The binder covers a mostly helical patch on a domain of a bacterial UPF0033 domain-containing protein. A short loop leads into a helix that displays both nonpolar and charged side chains, and a further helical stretch lies alongside. The binder is an 84-residue minibinder that faces this surface with helices 1 and 3.

Target sequence: MSSGSLDLRGTPCPVNFIRCRLALEALQPGDLLNVQLDRGEPEEMVIPGLREAGHRVEITDDSSSWIVLRVVCGG

Starting binder: SNSSPDDDVPISDEQIRETGEAAAEYIHAKRLKKAGITKPDDAVLAALIEEVTREIRRRFLAAGGKGSKRLARALTRVIDEMAA

A model of the two together, with the target as the first chain:
């Protein structure tokens, strides 16, 4: 199992989503991508978009002015 | 102080370029794989970076500098079509 990390704080929609998608293309199914993302429209756009693309997405830290996602690459 | 950067914050030229570079690398890799080409071409990649960055910028300007789900889908479609 392999993991990657991507910091998208300060990166607006839809660029943040495109960056996540491209990073996941470099991973294998089951690999993890940890993403730091601003609250608001970034989370409202990115989370559903990645799920629609076939990835599993969990919020693993929601206590800051930003959030952390754990994304499981779905292939 | 803690406002969302996506509300009214314009995207920077640097962010557009970084995305164009990532997308161009993806497109280039996909095209090489489909064509069975064993030699990467740095000049082709450089031209792709300029083309994709210009297309991303054009679409952001047409959307008034604001992100949207519609813009996200349009950009995703264009990148995938260029990589097909």
């Amino acid at each position: 199992m392999s993991s990657g990390s991507l910091d998208l704080r300060g990166t607006p929609c839809p660029v943040n989503f495109i960056r996540c998608r491209l990073a996941l293309e470099a991973l294998q199914p089951g690999d993890l991508l940890n993403v730091q993302l601003d609250r608001g429209e970034p989370e409202e756009m990115v989370i559903p978009g990645l799920r629609e693309a076939g990835h599993r997405v969990e919020i693993t830290d929601d206590s800051s002015s930003w959030i952390v996602l754990r994304v499981v690459c779905g292939g | 102080s803690n406002s969302s950067p996506d509300d009214d914050v314009p995207i920077s030229d640097e962010q557009i370029r970084e995305t164009g570079e990532a997308a161009a690398e993806y497109i280039h890799a996909k095209r090489l794989k489909k064509a069975g080409i064993t030699k990467p071409d740095d000049a082709v990649l450089a031209a792709l970076i300029e083309e994709v960055t210009r297309e991303i910028r054009r679409r952001f300007l047409a959307a008034g500098g604001k992100g949207s789900k519609r813009l996200a889908r349009a950009l995703t479609r264009v990148i995938d079509e260029m990589a097909a």

Every structure and every effect on binding described here comes from computation, and none from experiment. Each design mutates the incumbent, the best binder so far, and is compared with it.

## Design 1

How would you characterise the binding outcome of Asp6→Glu + Arg73→Met?

Prediction: Essentially unchanged binding. Neither original residue holds a steady contact with the target. Glu6, in a binder loop, only grazes target Arg39, while Met73 on helix 3 rests against target Phe17. These contacts bring no clear benefit, and the starting binder remains the incumbent.

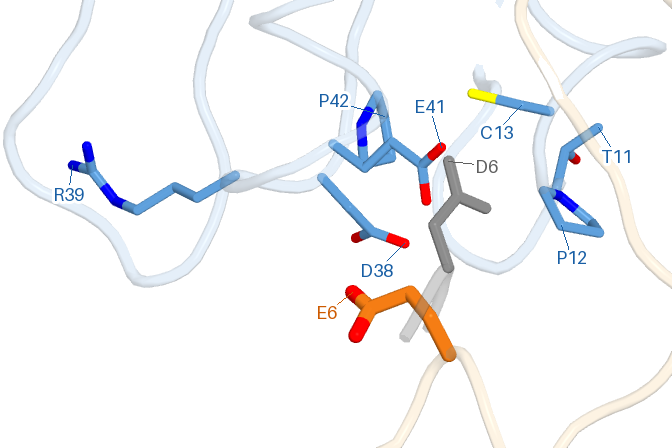
Asp6→Glu, with the old side chain gray, the new one orange, and target residues including Asp38, Arg39 and Glu41 blue. These views use one predicted model apiece and draw its polar contacts as dashes; the text follows the consensus of the predictions, so the two can differ.

## Design 2

Does Glu18→Met + Thr19→His help or hurt?

Prediction: It hurts. On the incumbent's helix 1, Glu18 brushes target Arg19, and Thr19 sits against target Val15 and Ile18. The variant cannot be placed reliably on the target, and this pair alone does not show which mutation is responsible.

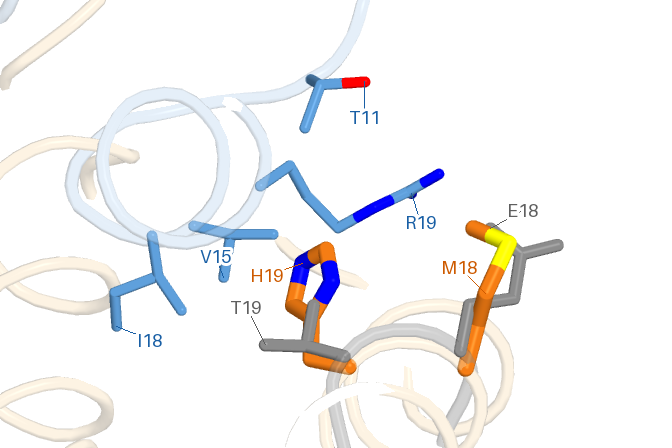
Glu18→Met + Thr19→His, overlaid on the incumbent's pose near target Val15, Ile18 and Arg19.

## Design 3

Is Thr19→His alone worth synthesizing for tighter binding?

Prediction: No, it probably binds worse. Again no dependable pose emerges, so His19 is enough to do harm without Met18. A plausible inference is that its polar ring fits poorly where the compact threonine meets target Val15 and Ile18. Thr19 stays.

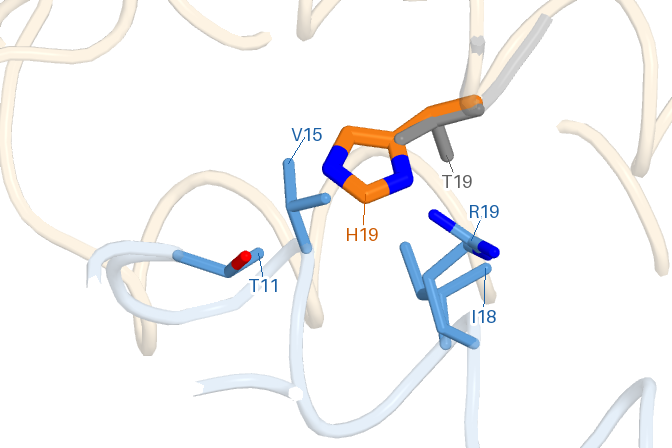
Thr19→His, overlaid on the incumbent's pose beside target Val15 and Ile18.

## Design 4

Would I regret ordering Ala72→Phe + Ile79→Met?

Prediction: No, binding improves greatly. Both original helix 3 residues scarcely reach the target. Phe72 now lies against target Pro14, Phe17 and Met45, and Met79 against target Ile18 and Arg21. Fuller burial of nonpolar surface probably explains the gain, though neither mutation can be credited alone.

The pose also shifts. Binder Thr19 moves from target Val15 to Pro14, binder Ala22 and Tyr26 pick up target Ile18 and Arg21 respectively, and binder Ile11 and Phe60 leave the target's prolines. This design becomes the incumbent.

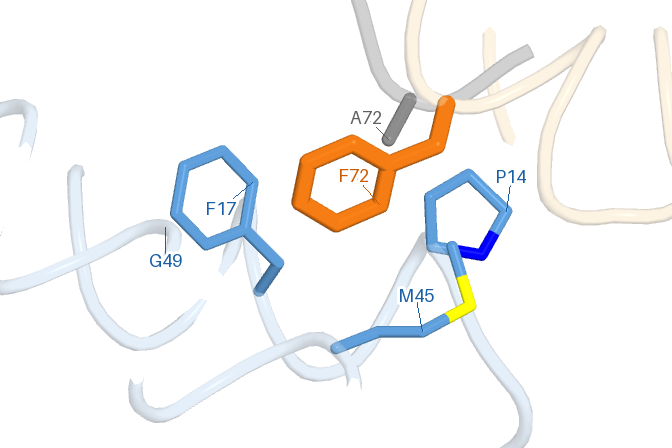
Ala72→Phe among target Pro14, Phe17, Met45 and Gly49.

## Design 5

What is the binding consequence of Met79→Asp?

Prediction: Decline. Asp79 forms a salt bridge with target Arg21, but binder Asp80 loses its own, and methionine's packing against target Ile18 and Arg21 disappears. The design seems to trade one salt bridge for another while giving up nonpolar contact.

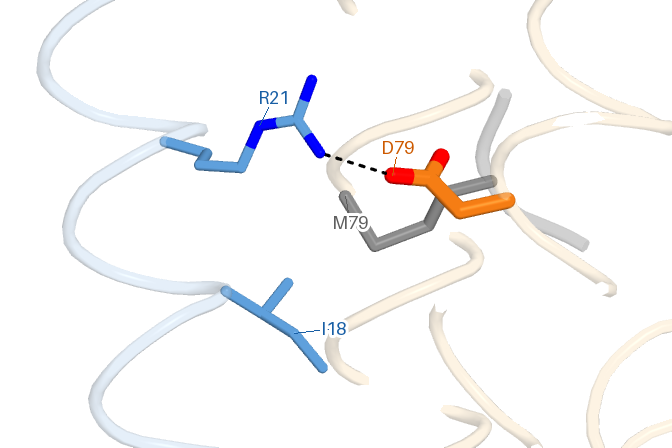
Met79→Asp beside target Ile18 and Arg21.

## Design 6

What binding outcome do you expect from Ala22→Ser + Lys69→Leu?

Prediction: Impaired binding. Binder position 22 still touches target Ile18, and position 69 on helix 3 still touches target Met45, so the contacts leave the loss unexplained. A hydroxyl beside isoleucine could be costly, but neither mutation is tested separately.

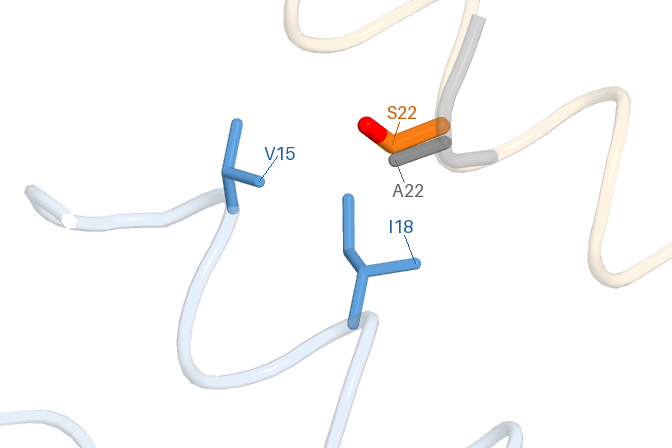
Ala22→Ser near target Val15 and Ile18.

## Design 7

Does Gln15→Arg help or hurt?

Prediction: It helps. In the incumbent, Gln15 on helix 1 has no steady partner. Arg15 lies along target Pro12 and hydrogen-bonds to the backbone of target Cys13, suggesting that a long, flexible donor suits this loop. Elsewhere, binder Leu75 gains target Phe17 as binder Phe72 leaves target Pro14. Arg15 is carried forward.

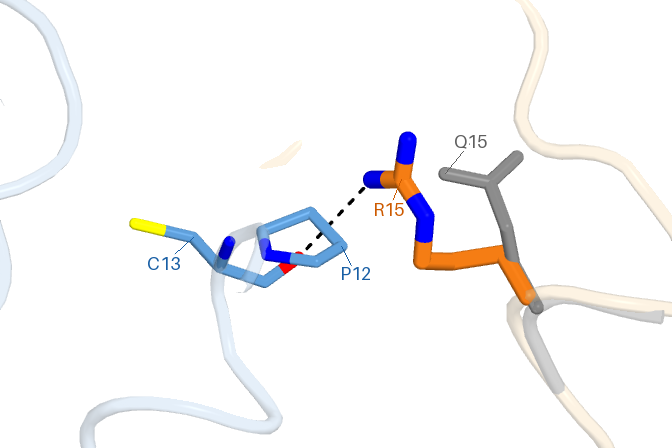
Gln15→Arg at target Pro12 and Cys13.

## Design 8

If tighter binding is the goal, is Ala22→Phe worth making?

Prediction: Probably not; binding looks unchanged. Alanine touches only target Ile18, whereas the ring also reaches Val15 and Arg19. Binder Lys69 gains a salt bridge to target Glu44, and binder Phe72 exchanges target Gly49 for Cys13. The contacts do not explain why this broader interface is no better. The incumbent stands.

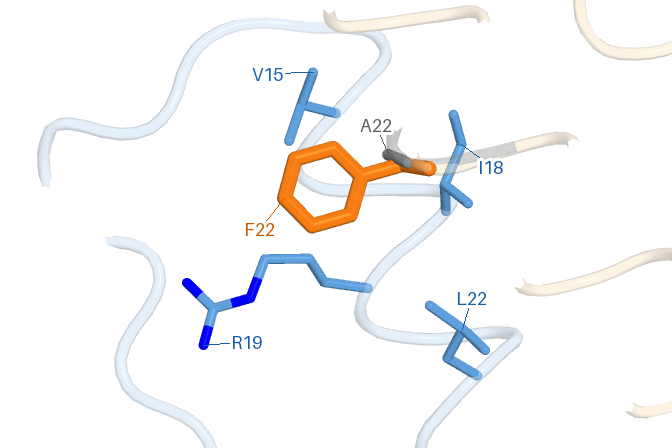
Ala22→Phe with target Val15, Ile18, Arg19 and Leu22.

## Design 9

Is Glu25→Pro + Phe72→Asp an order I would regret?

Prediction: Probably; binding gets much worse. In the incumbent, binder Glu25 contacts target Leu22, and binder Phe72 contacts target Phe17, Met45 and Gly49. The variant has no trustworthy pose. Proline may distort helix 1, and aspartate would bring charge to a nonpolar patch; either could be responsible.

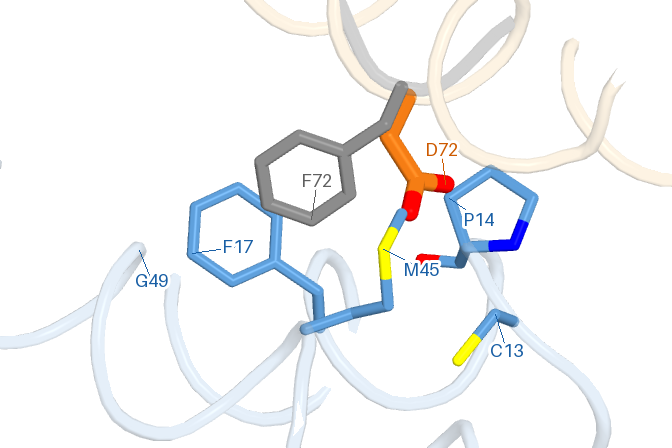
Phe72→Asp, overlaid on the incumbent's pose near target Phe17, Met45 and Gly49.

## Design 10

What verdict describes the effect of Arg15→Trp on binding?

Prediction: Decline. The drop is large, although Trp15 keeps the hydrogen bond to the target's Cys13 backbone. Its ring meets target Pro14 instead of Pro12, while binder Leu71, Phe72 and Leu75 lose target Pro14, Gly49 and Phe17 respectively. The bulky ring may be unseating helix 3.

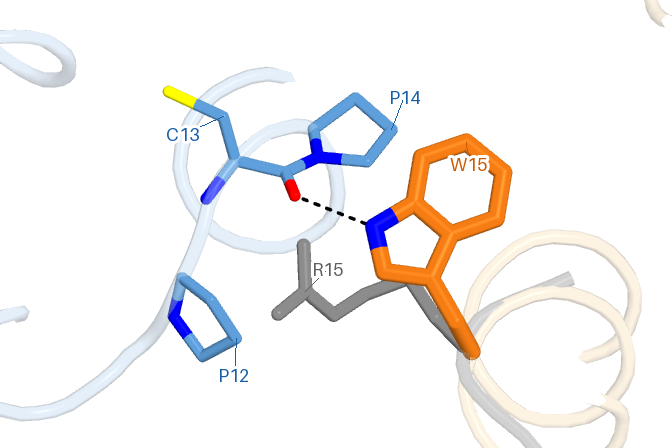
Arg15→Trp beside target Pro12, Cys13 and Pro14.

## Design 11

How would you characterise binding after Tyr26→Leu + Lys69→Phe?

Prediction: Impaired. Tyr26 on helix 1 lies against target Arg21, Leu22 and Glu25 and hydrogen-bonds to that arginine. Leu26 keeps the packing and adds target Ile18 but cannot form the bond, and binder Lys30 ends up near the similarly charged Arg21. Phe69, like lysine, touches target Met45. Losing tyrosine is the likelier cause, though it is not isolated here.

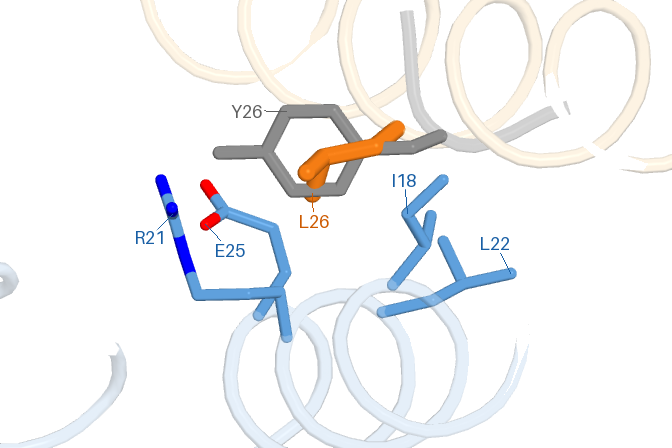
Tyr26→Leu with target Ile18, Arg21, Leu22 and Glu25.

## Design 12

Does Tyr26→Ile help or hurt?

Prediction: It hurts badly. The model finds no convincing placement, so the new contacts are unknown. A short, branched side chain without a hydroxyl presumably cannot replace tyrosine's reach across the target helix or its bond to target Arg21.

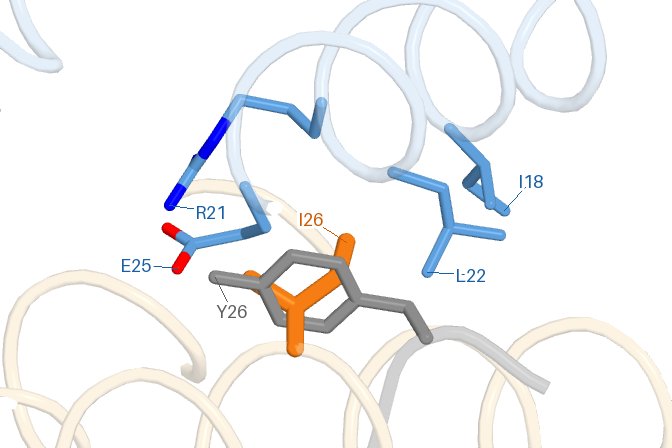
Tyr26→Ile, overlaid on the incumbent's pose by target Arg21, Leu22 and Glu25.

## Design 13

Does Tyr26→His merit synthesis if I want tighter binding?

Prediction: No, it probably binds far worse. His26 still touches target Arg21 and Leu22, but loses the hydrogen bond and the contact with target Glu25. Binder Lys30 also loses its salt bridge to that glutamate and sits near target Arg21. A ring alone appears insufficient, so Tyr26 stays.

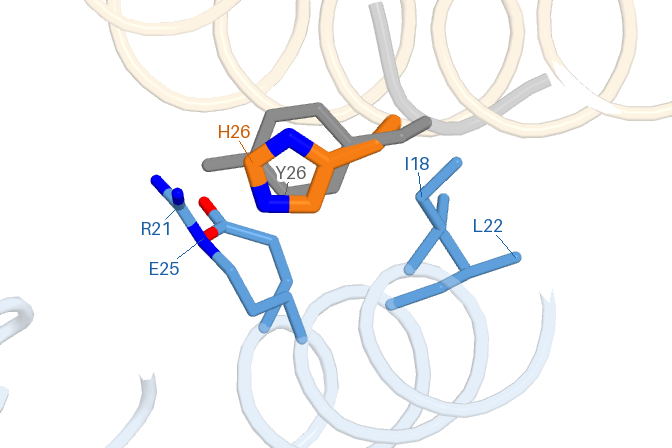
Tyr26→His facing target Arg21, Leu22 and Glu25.

## Design 14

As far as binding goes, would I regret Arg15→Met + Leu75→Trp?

Prediction: Probably; it weakens sharply. Met15 stays on target Pro12 but cannot donate the hydrogen bond to Cys13. On helix 3, Trp75 retains leucine's contacts with target Phe17 and Ile18 but not Pro14, and binder Met79 loses its packing. Crowding by tryptophan, the missing bond, or both could be at work.

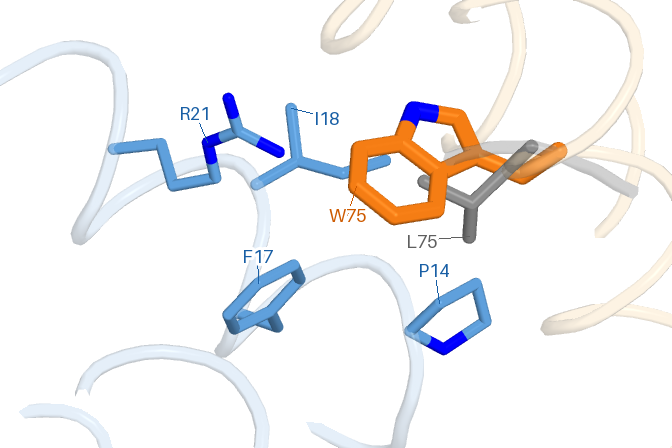
Leu75→Trp among target Pro14, Phe17, Ile18 and Arg21.

## Design 15

What follows for binding from Phe72→Trp?

Prediction: Decline. Trp72 keeps target Phe17 and Met45 and adds Cys13, Pro14 and Val46, but leaves Gly49, while binder Leu75 loses target Phe17. The larger ring touches more, yet phenylalanine seems to match the patch's shape better.

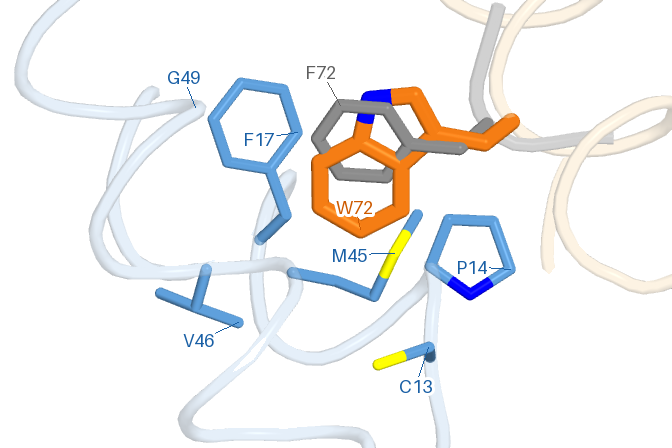
Phe72→Trp with target Cys13, Pro14, Phe17, Met45, Val46 and Gly49.

## Design 16

What is the binding outcome of Tyr26→Asp + Met79→Trp?

Prediction: Severely impaired binding. Both original residues contact target Arg21, and the variant yields no reliable pose. Aspartate complements arginine's charge but lacks tyrosine's broad surface, and tryptophan may be too bulky for methionine's place. Their effects cannot be separated.

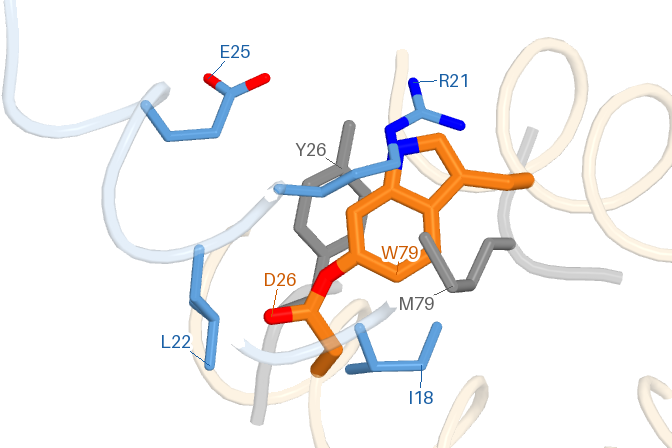
Tyr26→Asp + Met79→Trp, overlaid on the incumbent's pose near target Ile18, Arg21, Leu22 and Glu25.

## Design 17

Does Arg15→Gln + Met79→Lys help or hurt?

Prediction: It hurts. Gln15 here keeps arginine's contacts with target Pro12 and Cys13, although it reverses an earlier gain. Lys79 gives up methionine's packing and puts a positive charge near target Arg21. Repulsion plausibly contributes, but the reversion may too.

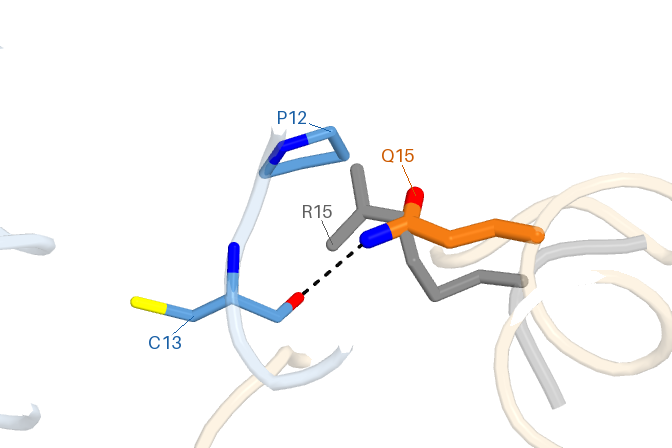
Arg15→Gln at target Pro12 and Cys13.

## Design 18

Is Ala22→Trp + Leu75→Ala worth synthesizing for tighter binding?

Prediction: Yes, it likely binds better. Trp22 extends beyond alanine's contact with target Ile18 to cover Val15, Arg19 and Leu22 as well. Ala75 only skims target Pro14 and Ile18, giving up leucine's packing, while binder Phe72 regains target Pro14 and binder Glu18 meets target Val15. Shrinking one side chain may make room for enlarging the other, but neither mutation is tested alone. Both are kept.

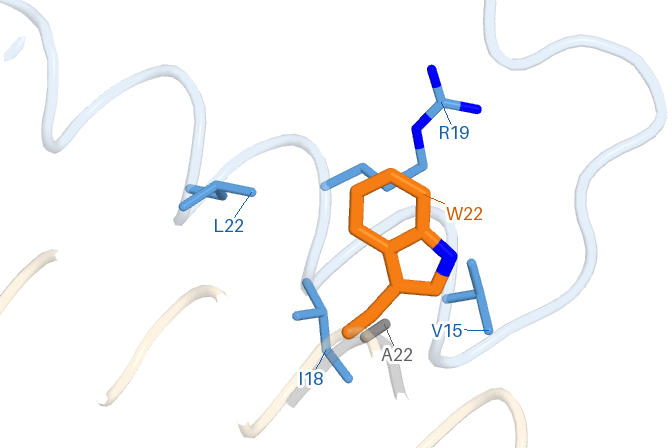
Ala22→Trp across target Val15, Ile18, Arg19 and Leu22.

## What the target wants

Design 18 is the best overall and is predicted to bind far better than the start, with a confidently modelled interface. It carries Gln15→Arg + Ala22→Trp + Ala72→Phe + Leu75→Ala + Ile79→Met.

Final binder: SNSSPDDDVPISDERIRETGEWAAEYIHAKRLKKAGITKPDDAVLAALIEEVTREIRRRFLAAGGKGSKRLFRAATRVMDEMAA

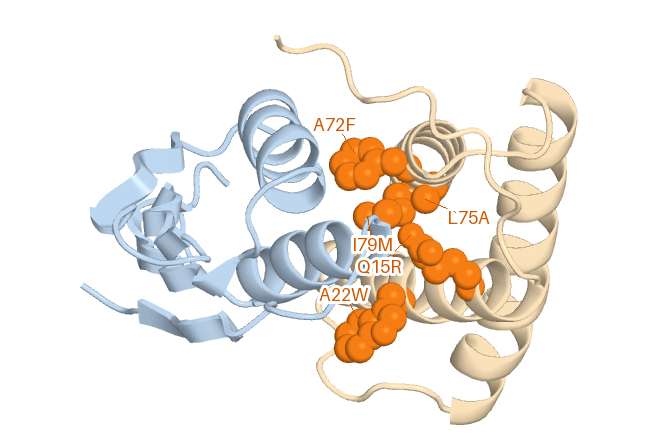
The final complex, with the target pale blue, the binder pale orange and side chains that differ from the start as orange spheres.

The predictions favor a fitted nonpolar center: binder Phe72 on target Pro14, Phe17 and Met45, flexible Met79 on target Ile18 and Arg21, and Trp22, paired with a small Ala75, along the target helix. Around it they favor polar anchors: binder Arg15 at the target's Cys13 backbone, Tyr26 and Asp80 at target Arg21, and Lys30 and Lys33 at target Glu25. The roles of Asp80 and these lysines rest on modelled contacts alone.

They disfavor histidine at binder position 19, charge at 79, tryptophan at 15 or 72, and every replacement tried for Tyr26. Added bulk is favored only where it appears to fit both the target and its neighbours on the binder.